The target is a glycoside hydrolase from Mycobacterium gordonae.

Target sequence: MQRDTILAARAVSAAFPEIRTIGGVRPDSLKWHPNGQAIDVMIPDPTSAHGKALGDAVMRFAMAHRQQFNINHVIWQQTIHNPDGSSSLMENRGSATQNHMDHVHIATNGGGFPHGGESYRL

Starting nanobody, numbered sequentially like the target: QVKLQESGGGLVQPGGSLRLSCASSVPNAKFNYMGWYRQAPGKQRELVAGIALNGEEFYADSVKGRFTISRDDAKNTVFLQMNSLTTEDTAVYYCNAIEFDIDSFSNYWGQGTQVTVSS

Folding the sequences together gives this model.
Amino acid sequence: MQRDTILAARAVSAAFPEIRTIGGVRPDSLKWHPNGQAIDVMIPDPTSAHGKALGDAVMRFAMAHRQQFNINHVIWQQTIHNPDGSSSLMENRGSATQNHMDHVHIATNGGGFPHGGESYRL
Amino acid sequence: QVKLQESGGGLVQPGGSLRLSCASSVPNAKFNYMGWYRQAPGKQRELVAGIALNGEEFYADSVKGRFTISRDDAKNTVFLQMNSLTTEDTAVYYCNAIEFDIDSFSNYWGQGTQVTVSS
């Protein structure tokens, strides 16, 4: 994954320990996942009130740090959120997963692939 | 070296209140995110409340309306006001601060303070 995407993944994982699975690079028709510019933050029990609150919190957390993560967009519950604060409802794509009802999609502008010179503290 | 020190824990009856404090050895503005987490025996550490540098607040669903996070940047302190406590709030409470930028990531934890809600 590219630098900005790695930072977003680490920050989300640290802030929300209940998150168990974050998907990264995968085949997709759009560039974001294949290019290491996107993560899928999988929400446990995403249709429950607790799961919906957690997904909302993850989305809001990513947007609150959009300068630091260099956010291009965030998608949650069929809604795309842009770095200027605007949002819009997306077209129905036919399934809960395709409509981002079970995960938070976080896309970054990338920042390049790391080559081992970067400093990280846990 | 960054240090976080919690205080304000203790024993309280159900329905009572406690206020936790977390003092930082560096200015609060250094951190992109500060939070309160808790761990009950046999359970995983979970988010209770968080606050971003822009002032946006985050709460676990189980504490919404009962707990309030706040910060006092003049005192390098973050607070957790806990009202209407129940026995299910019994846990060790940890202060957390996260600092990140393009080339670095740091995650700081306090030592924890015990909160016990019991008759």
């Amino acid at each position: 994954m590219q630098r900005d995407t790695i930072l977003a993944a680490r920050a989300v994982s640290a802030a929300f320990p209940e998150i168990r699975t974050i998907g990264g690079v995968r085949p997709d028709s759009l560039k974001w996942h294949p290019n290491g510019q996107a993560i899928d933050v999988m929400i446990p029990d995403p249709t429950s009130a607790h799961g919906k609150a957690l997904g909302d919190a993850v989305m809001r957390f990513a947007m609150a740090h959009r300068q630091q993560f260099n956010i291009n967009h965030v998608i949650w519950q069929q809604t795309i959120h842009n770095p200027d604060g605007s949002s819009s409802l997306m077209e129905n794509r036919g399934s809960a997963t395709q409509n981002h009802m079970d995960h938070v999609h976080i896309a970054t502008n990338g920042g390049g692939f790391p080559h081992g010179g970067e400093s990280y503290r846990l | 070296q960054v240090k976080l020190q919690e205080s304000g824990g203790g024993l309280v009856q159900p329905g009572g209140s406690l206020r936790l404090s977390c003092a930082s050895s560096v200015p609060n503005a250094k951190f992109n995110y500060m939070g309160w987490y808790r761990q009950a025996p046999g359970k995983q550490r979970e988010l209770v409340a968080g606050i971003a540098l822009n002032g946006e607040e985050f709460y676990a669903d189980s504490v919404k309306g009962r707990f309030t996070i706040s910060r006092d940047d003049a005192k390098n302190t973050v607070f957790l006001q806990m009202n209407s406590l129940t026995t299910e709030d019994t846990a060790v409470y940890y202060c957390n601060a996260i600092e990140f930028d393009i080339d670095s990531f740091s995650n700081y934890w306090g030592q924890g303070t015990q909160v016990t809600v019991s008759s």

All structures and binding changes here come from computation, and none has been seen in an experiment.

The first design makes I102R in the binder's CDR3, where isoleucine only grazes target R3. Computed against the starting nanobody, the result is positive for binding. The arginine forms a salt bridge with target D4 and hydrogen-bonds to the backbone of target G111, polar partners that isoleucine presumably cannot use. This design becomes the parent.

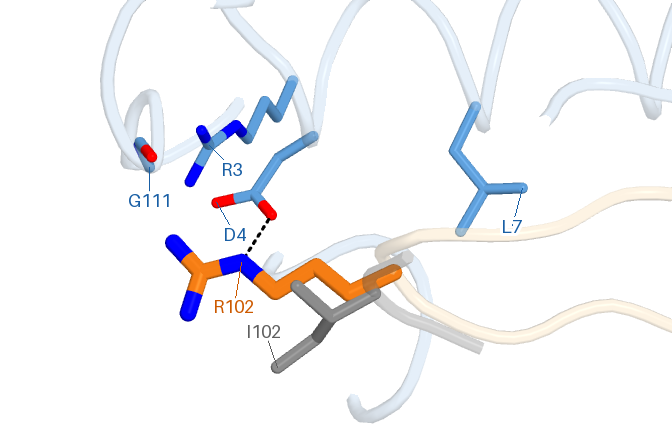
I102R near target R3, D4, L7 and G111, with the old side chain gray, the new one orange and target residues blue. Each close-up shows one of several predicted models, with close polar atoms joined by dashes; some don't hold up in repeat predictions, and the text doesn't count them.

Next come F100E and S104T in CDR3. F100 rests against target L7, A11, H65, Q68 and F69, while S104 brushes target L7 and S119. As I read the prediction, the pair is a large loss for binding. No reliable pose emerges, so the parent stays. A charge on F100's largely hydrophobic patch is the likelier culprit, though neither mutation is tested alone.

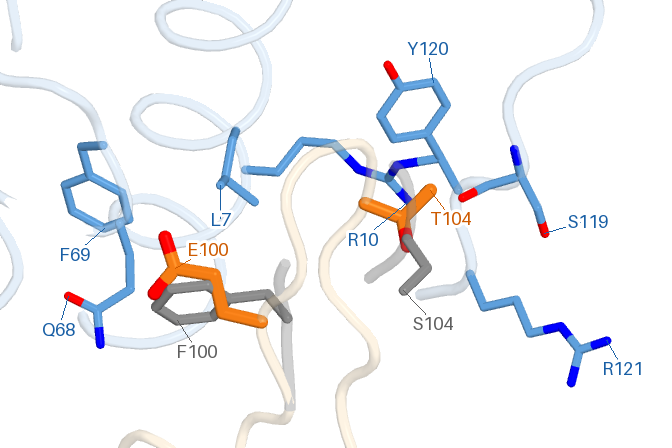
F100E and S104T overlaid on the parent's pose, near target L7, Q68, F69 and S119.

E56D shortens a CDR2 glutamate that lies along target R60 and forms a salt bridge with it. Its modelled effect is a probable severe impairment, with no dependable placement on the target. The charge is unchanged, which suggests that reach matters here.

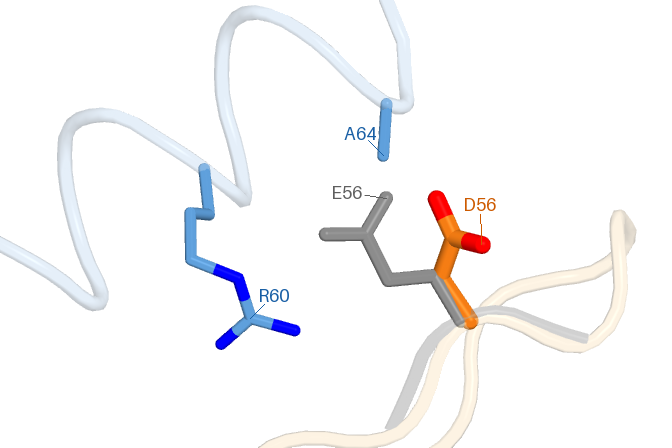
E56D overlaid on the parent's pose, beside target R60 and A64.

N32H in CDR1 is paired with D103Q in CDR3. N32 has a backbone hydrogen bond to target H65, and D103 pairs backbone to backbone with target S119. In silico, these mutations should sharply lower affinity. The binder finds no convincing position, and backbone contacts alone do not explain why.

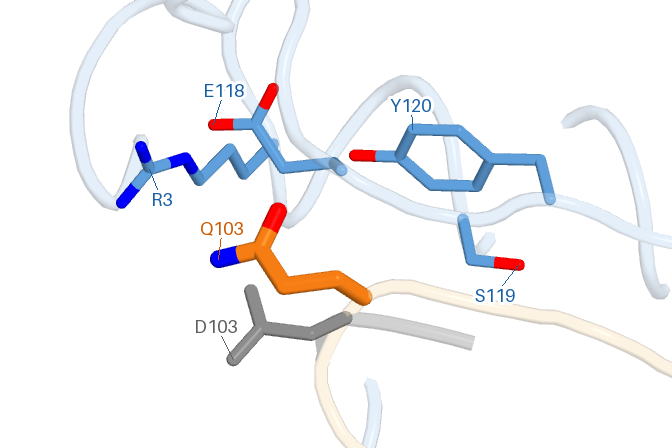
D103Q overlaid on the parent's pose, near target R3, E118 and S119.

E57Y and F105W introduce larger aromatics. In CDR2, E57 has a backbone hydrogen bond to target R60. In CDR3, F105 covers target R10, A11, A14 and L122 and pairs with the backbone of target R121. Compared with the parent, this binder shows a large predicted loss of affinity. Its pose is unresolved; tryptophan may crowd the target helix, but E57Y could also be responsible.

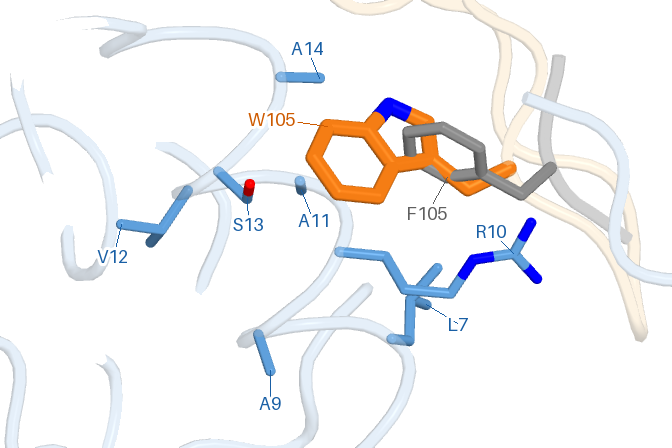
F105W overlaid on the parent's pose, against target L7, R10, A11 and A14.

R102M replaces the arginine engaging target D4 and G111, and S104G removes a side chain that skims target L7 and S119. Computed against the parent, the pair is strongly negative for binding. No trustworthy complex forms. Methionine cannot make the salt bridge, and glycine may loosen the loop.

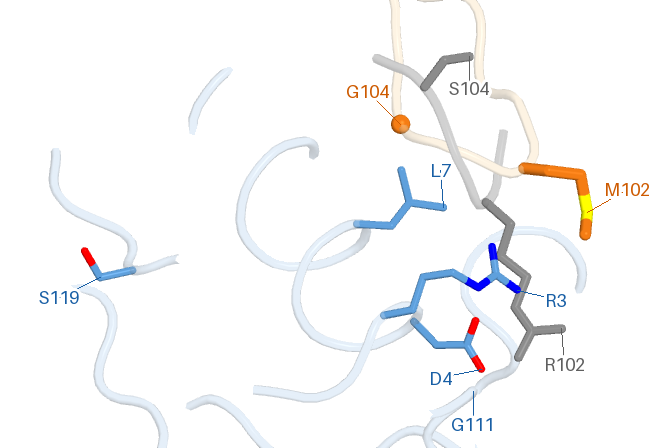
R102M and S104G near target R3, D4, G111 and S119.

E56Y changes the salt-bridge partner of target R60, while N107V alters a CDR3 residue touching target L122. To my eye, the prediction is a heavy loss for binding. The pose is uncertain. Losing the charge pair would fit the E56D result, although valine may contribute.

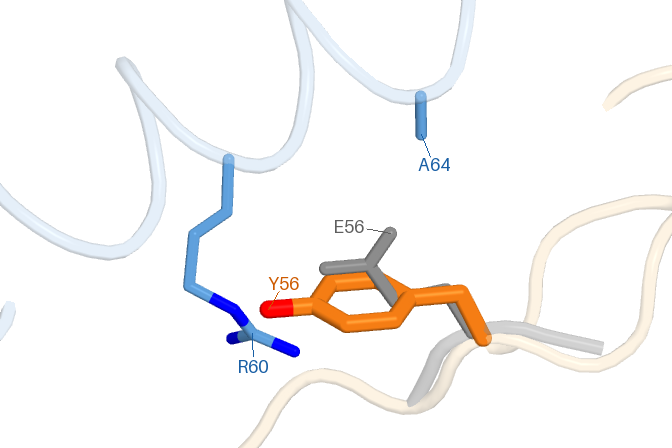
E56Y overlaid on the parent's pose, beside target R60 and A64.

N32Q lengthens the residue whose backbone bonds with target H65, and F105Q replaces the ring over target R10, A11, A14 and L122. The modelled verdict is a probable major impairment, without a settled pose. Polar glutamine plausibly makes a poor cover for the alanines, but the two effects cannot be separated.

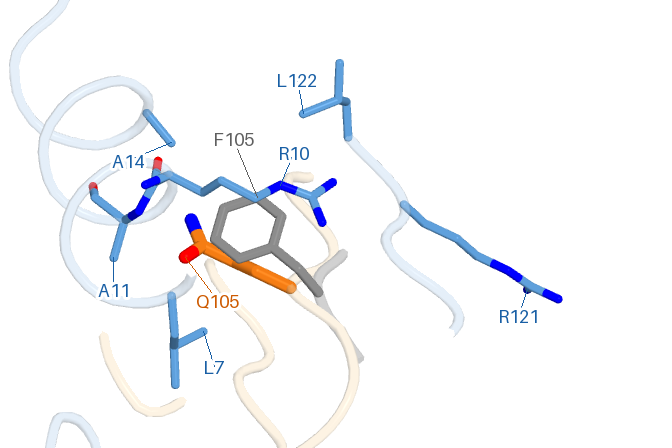
F105Q overlaid on the parent's pose, near target R10, A11, A14 and L122.

F58T removes a CDR2 ring that leans on target R60 and F61. In silico, it should lower affinity greatly. The model cannot place this binder with confidence, perhaps because threonine is too short and polar to fill the space.

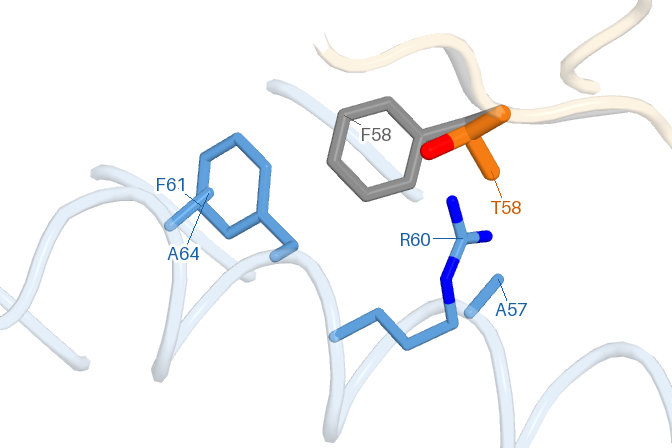
F58T overlaid on the parent's pose, near target A57, R60 and F61.

F58L changes that same ring, together with N107A at the contact with target L122. Relative to the parent, this binder shows a predicted gain in affinity. L58 still meets target R60 and F61, so an aromatic seems unnecessary, and A107 just reaches target A14. Elsewhere, binder Q44, R45 and D103 pick up target R20, P17 and R3, respectively, while binder R102 leaves target G111 and binder D103 loses its bond to target S119. Neither mutation can claim the gain alone, and both pass into the new parent.

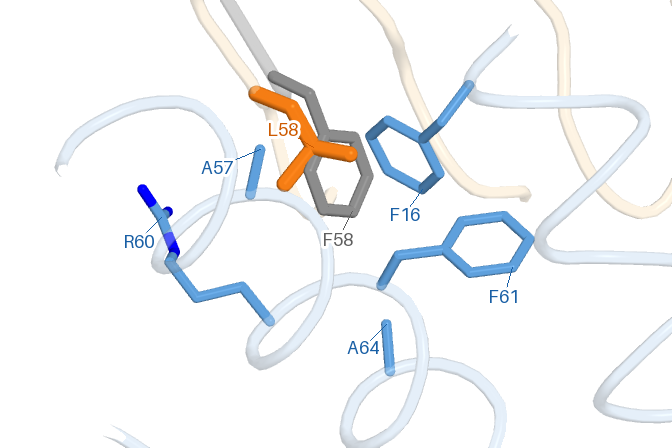
F58L among target F16, A57, R60 and F61.

I98S and D101L both fall in CDR3, where I98 sits on target A14 and A15 and D101 lightly touches target L7. Computed against the new parent, the outcome is strongly negative for binding. No credible pose remains. Serine probably leaves the alanines uncovered, though D101L may share the blame.

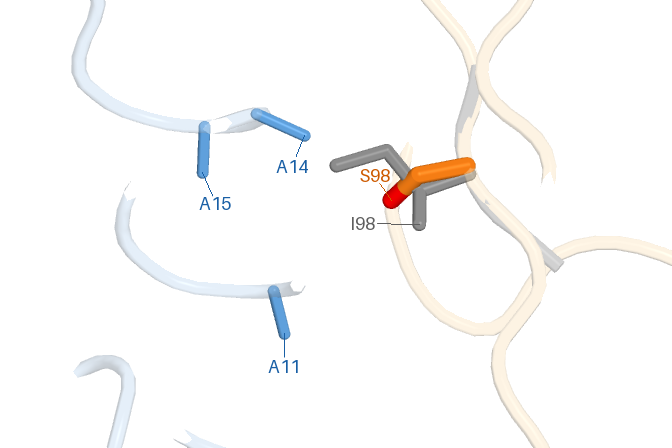
I98S overlaid on the parent's pose, near target A11, A14 and A15.

F105D, on its own, replaces the ring lying across target R10, A11 and A14. I read this as a large predicted loss for binding, with no well-defined complex. Even with target R10 nearby, an acid apparently cannot substitute for nonpolar contact.

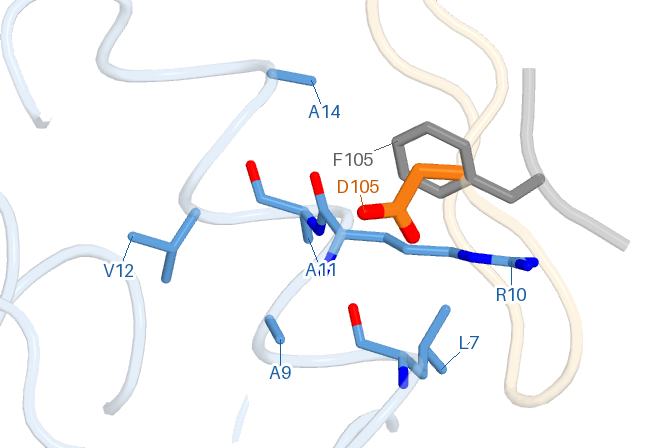
F105D overlaid on the parent's pose, near target R10, A11 and A14.

A52L enlarges a CDR2 residue that hardly reaches target A64 and H65, and S106D changes a CDR3 residue with no consistent target contact. The modelled effect is a probable improvement. L52 nestles against target R60, F61, A64 and H65, whereas D106 only brushes target R121. Binder L53 gains target H65, binder L58 trades target F61 for F16, and binder D61 leaves target A53. Filling space beside the helix is the likely benefit, although A52L is not isolated. Both mutations are carried forward.

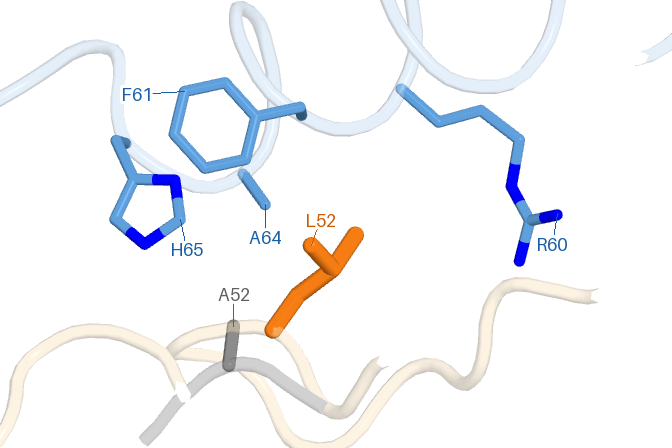
A52L against target R60, F61, A64 and H65.

L58Q alters the leucine touching target F16, A57 and R60, and F105I replaces the ring on target R10, A11 and A14. In silico, the pair should lower affinity. Q58 hydrogen-bonds to the backbone of target A57 but gives up target F16 and R60, while I105 shifts from target A14 toward L7. Binder Y37, R45 and L52 also shed contacts. The new interactions apparently fail to repay the lost packing, and the parent stands.

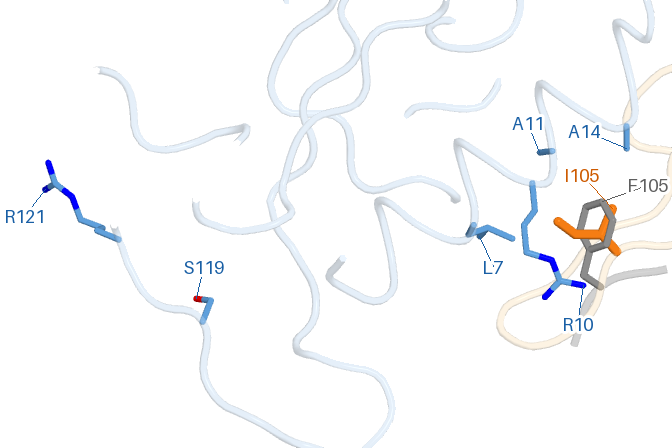
F105I near target L7, R10, A11 and A14.

L52N makes the contact with target R60, F61, A64 and H65 polar, while I98V trims the side chain on target A14 and A15. Beside the parent, this binder shows a large computed loss of affinity. N52 merely skims target A64 and H65, V98 holds no stable contact, and binder N32 and Q44 lose hydrogen bonds to target H65 and R20. Both mutated sites seem to need their nonpolar bulk.

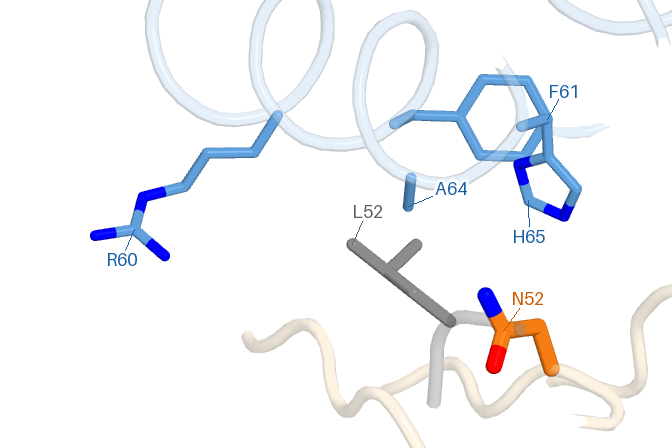
L52N near target R60, F61, A64 and H65.

N32K replaces an asparagine now hydrogen-bonded to target H65 and Q68, and F105W enlarges the ring over target R10, A11 and A14. Computed against the parent, the result is strongly negative for binding, with no reliable pose. Tryptophan again accompanies a loss, but it is never tested alone.

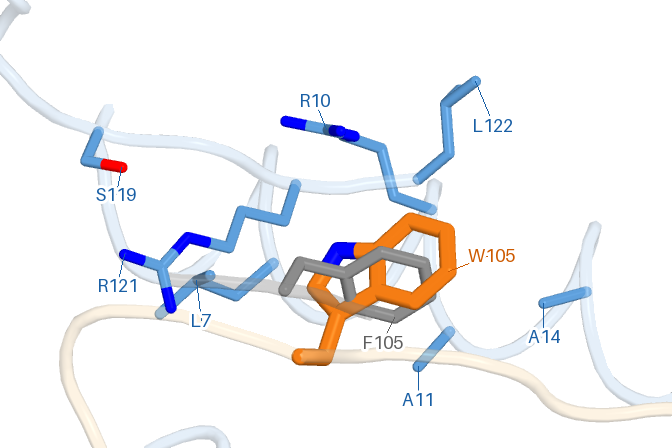
F105W near target L7, R10, A11 and A14.

Y33A removes a CDR1 ring that rests on target A15 and F61. As I see it, the prediction is a major loss for binding. The binder has no assured position, probably because alanine leaves a gap between the two target helices.

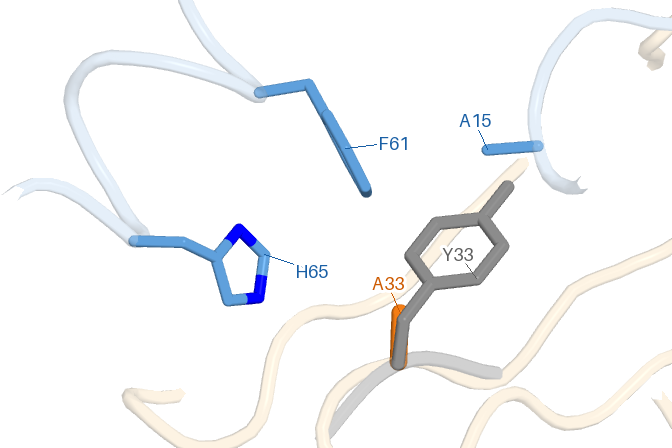
Y33A overlaid on the parent's pose, near target A15, F61 and H65.

The best design overall carries A52L, F58L, I102R, S106D and N107A. It is predicted to bind far better than the start, with a confidently modelled interface.

Final sequence: QVKLQESGGGLVQPGGSLRLSCASSVPNAKFNYMGWYRQAPGKQRELVAGILLNGEELYADSVKGRFTISRDDAKNTVFLQMNSLTTEDTAVYYCNAIEFDRDSFDAYWGQGTQVTVSS

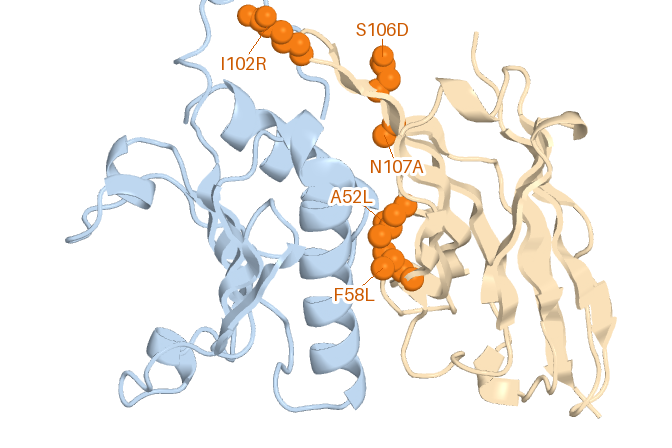
The final complex, with the target pale blue, the binder pale orange and side chains that differ from the start as orange spheres.

The predictions favor a binder that covers the target's helices with well-fitted hydrophobic side chains. Keep binder F105 over target R10, A11 and A14, I98 on target A14 and A15, and F100 against target L7, H65, Q68 and F69. Binder Y33 bridges target A15 and F61, and leucines at binder 52 and 58 suit the surface around target R60. The evidence is firmest at 33, 58 and 105, where single mutations were tested.

Among polar residues, the predictions favor glutamate at binder 56 to reach target R60 and, less certainly, asparagine at binder 32 beside target H65 and Q68. Arginine helps at binder 102, although it ends up near the like-charged target R3 without its earlier salt bridge. Avoid small, polar or charged replacements at the hydrophobic positions, be wary of tryptophan at 105, and do not assume that a conservative change such as E56D is harmless.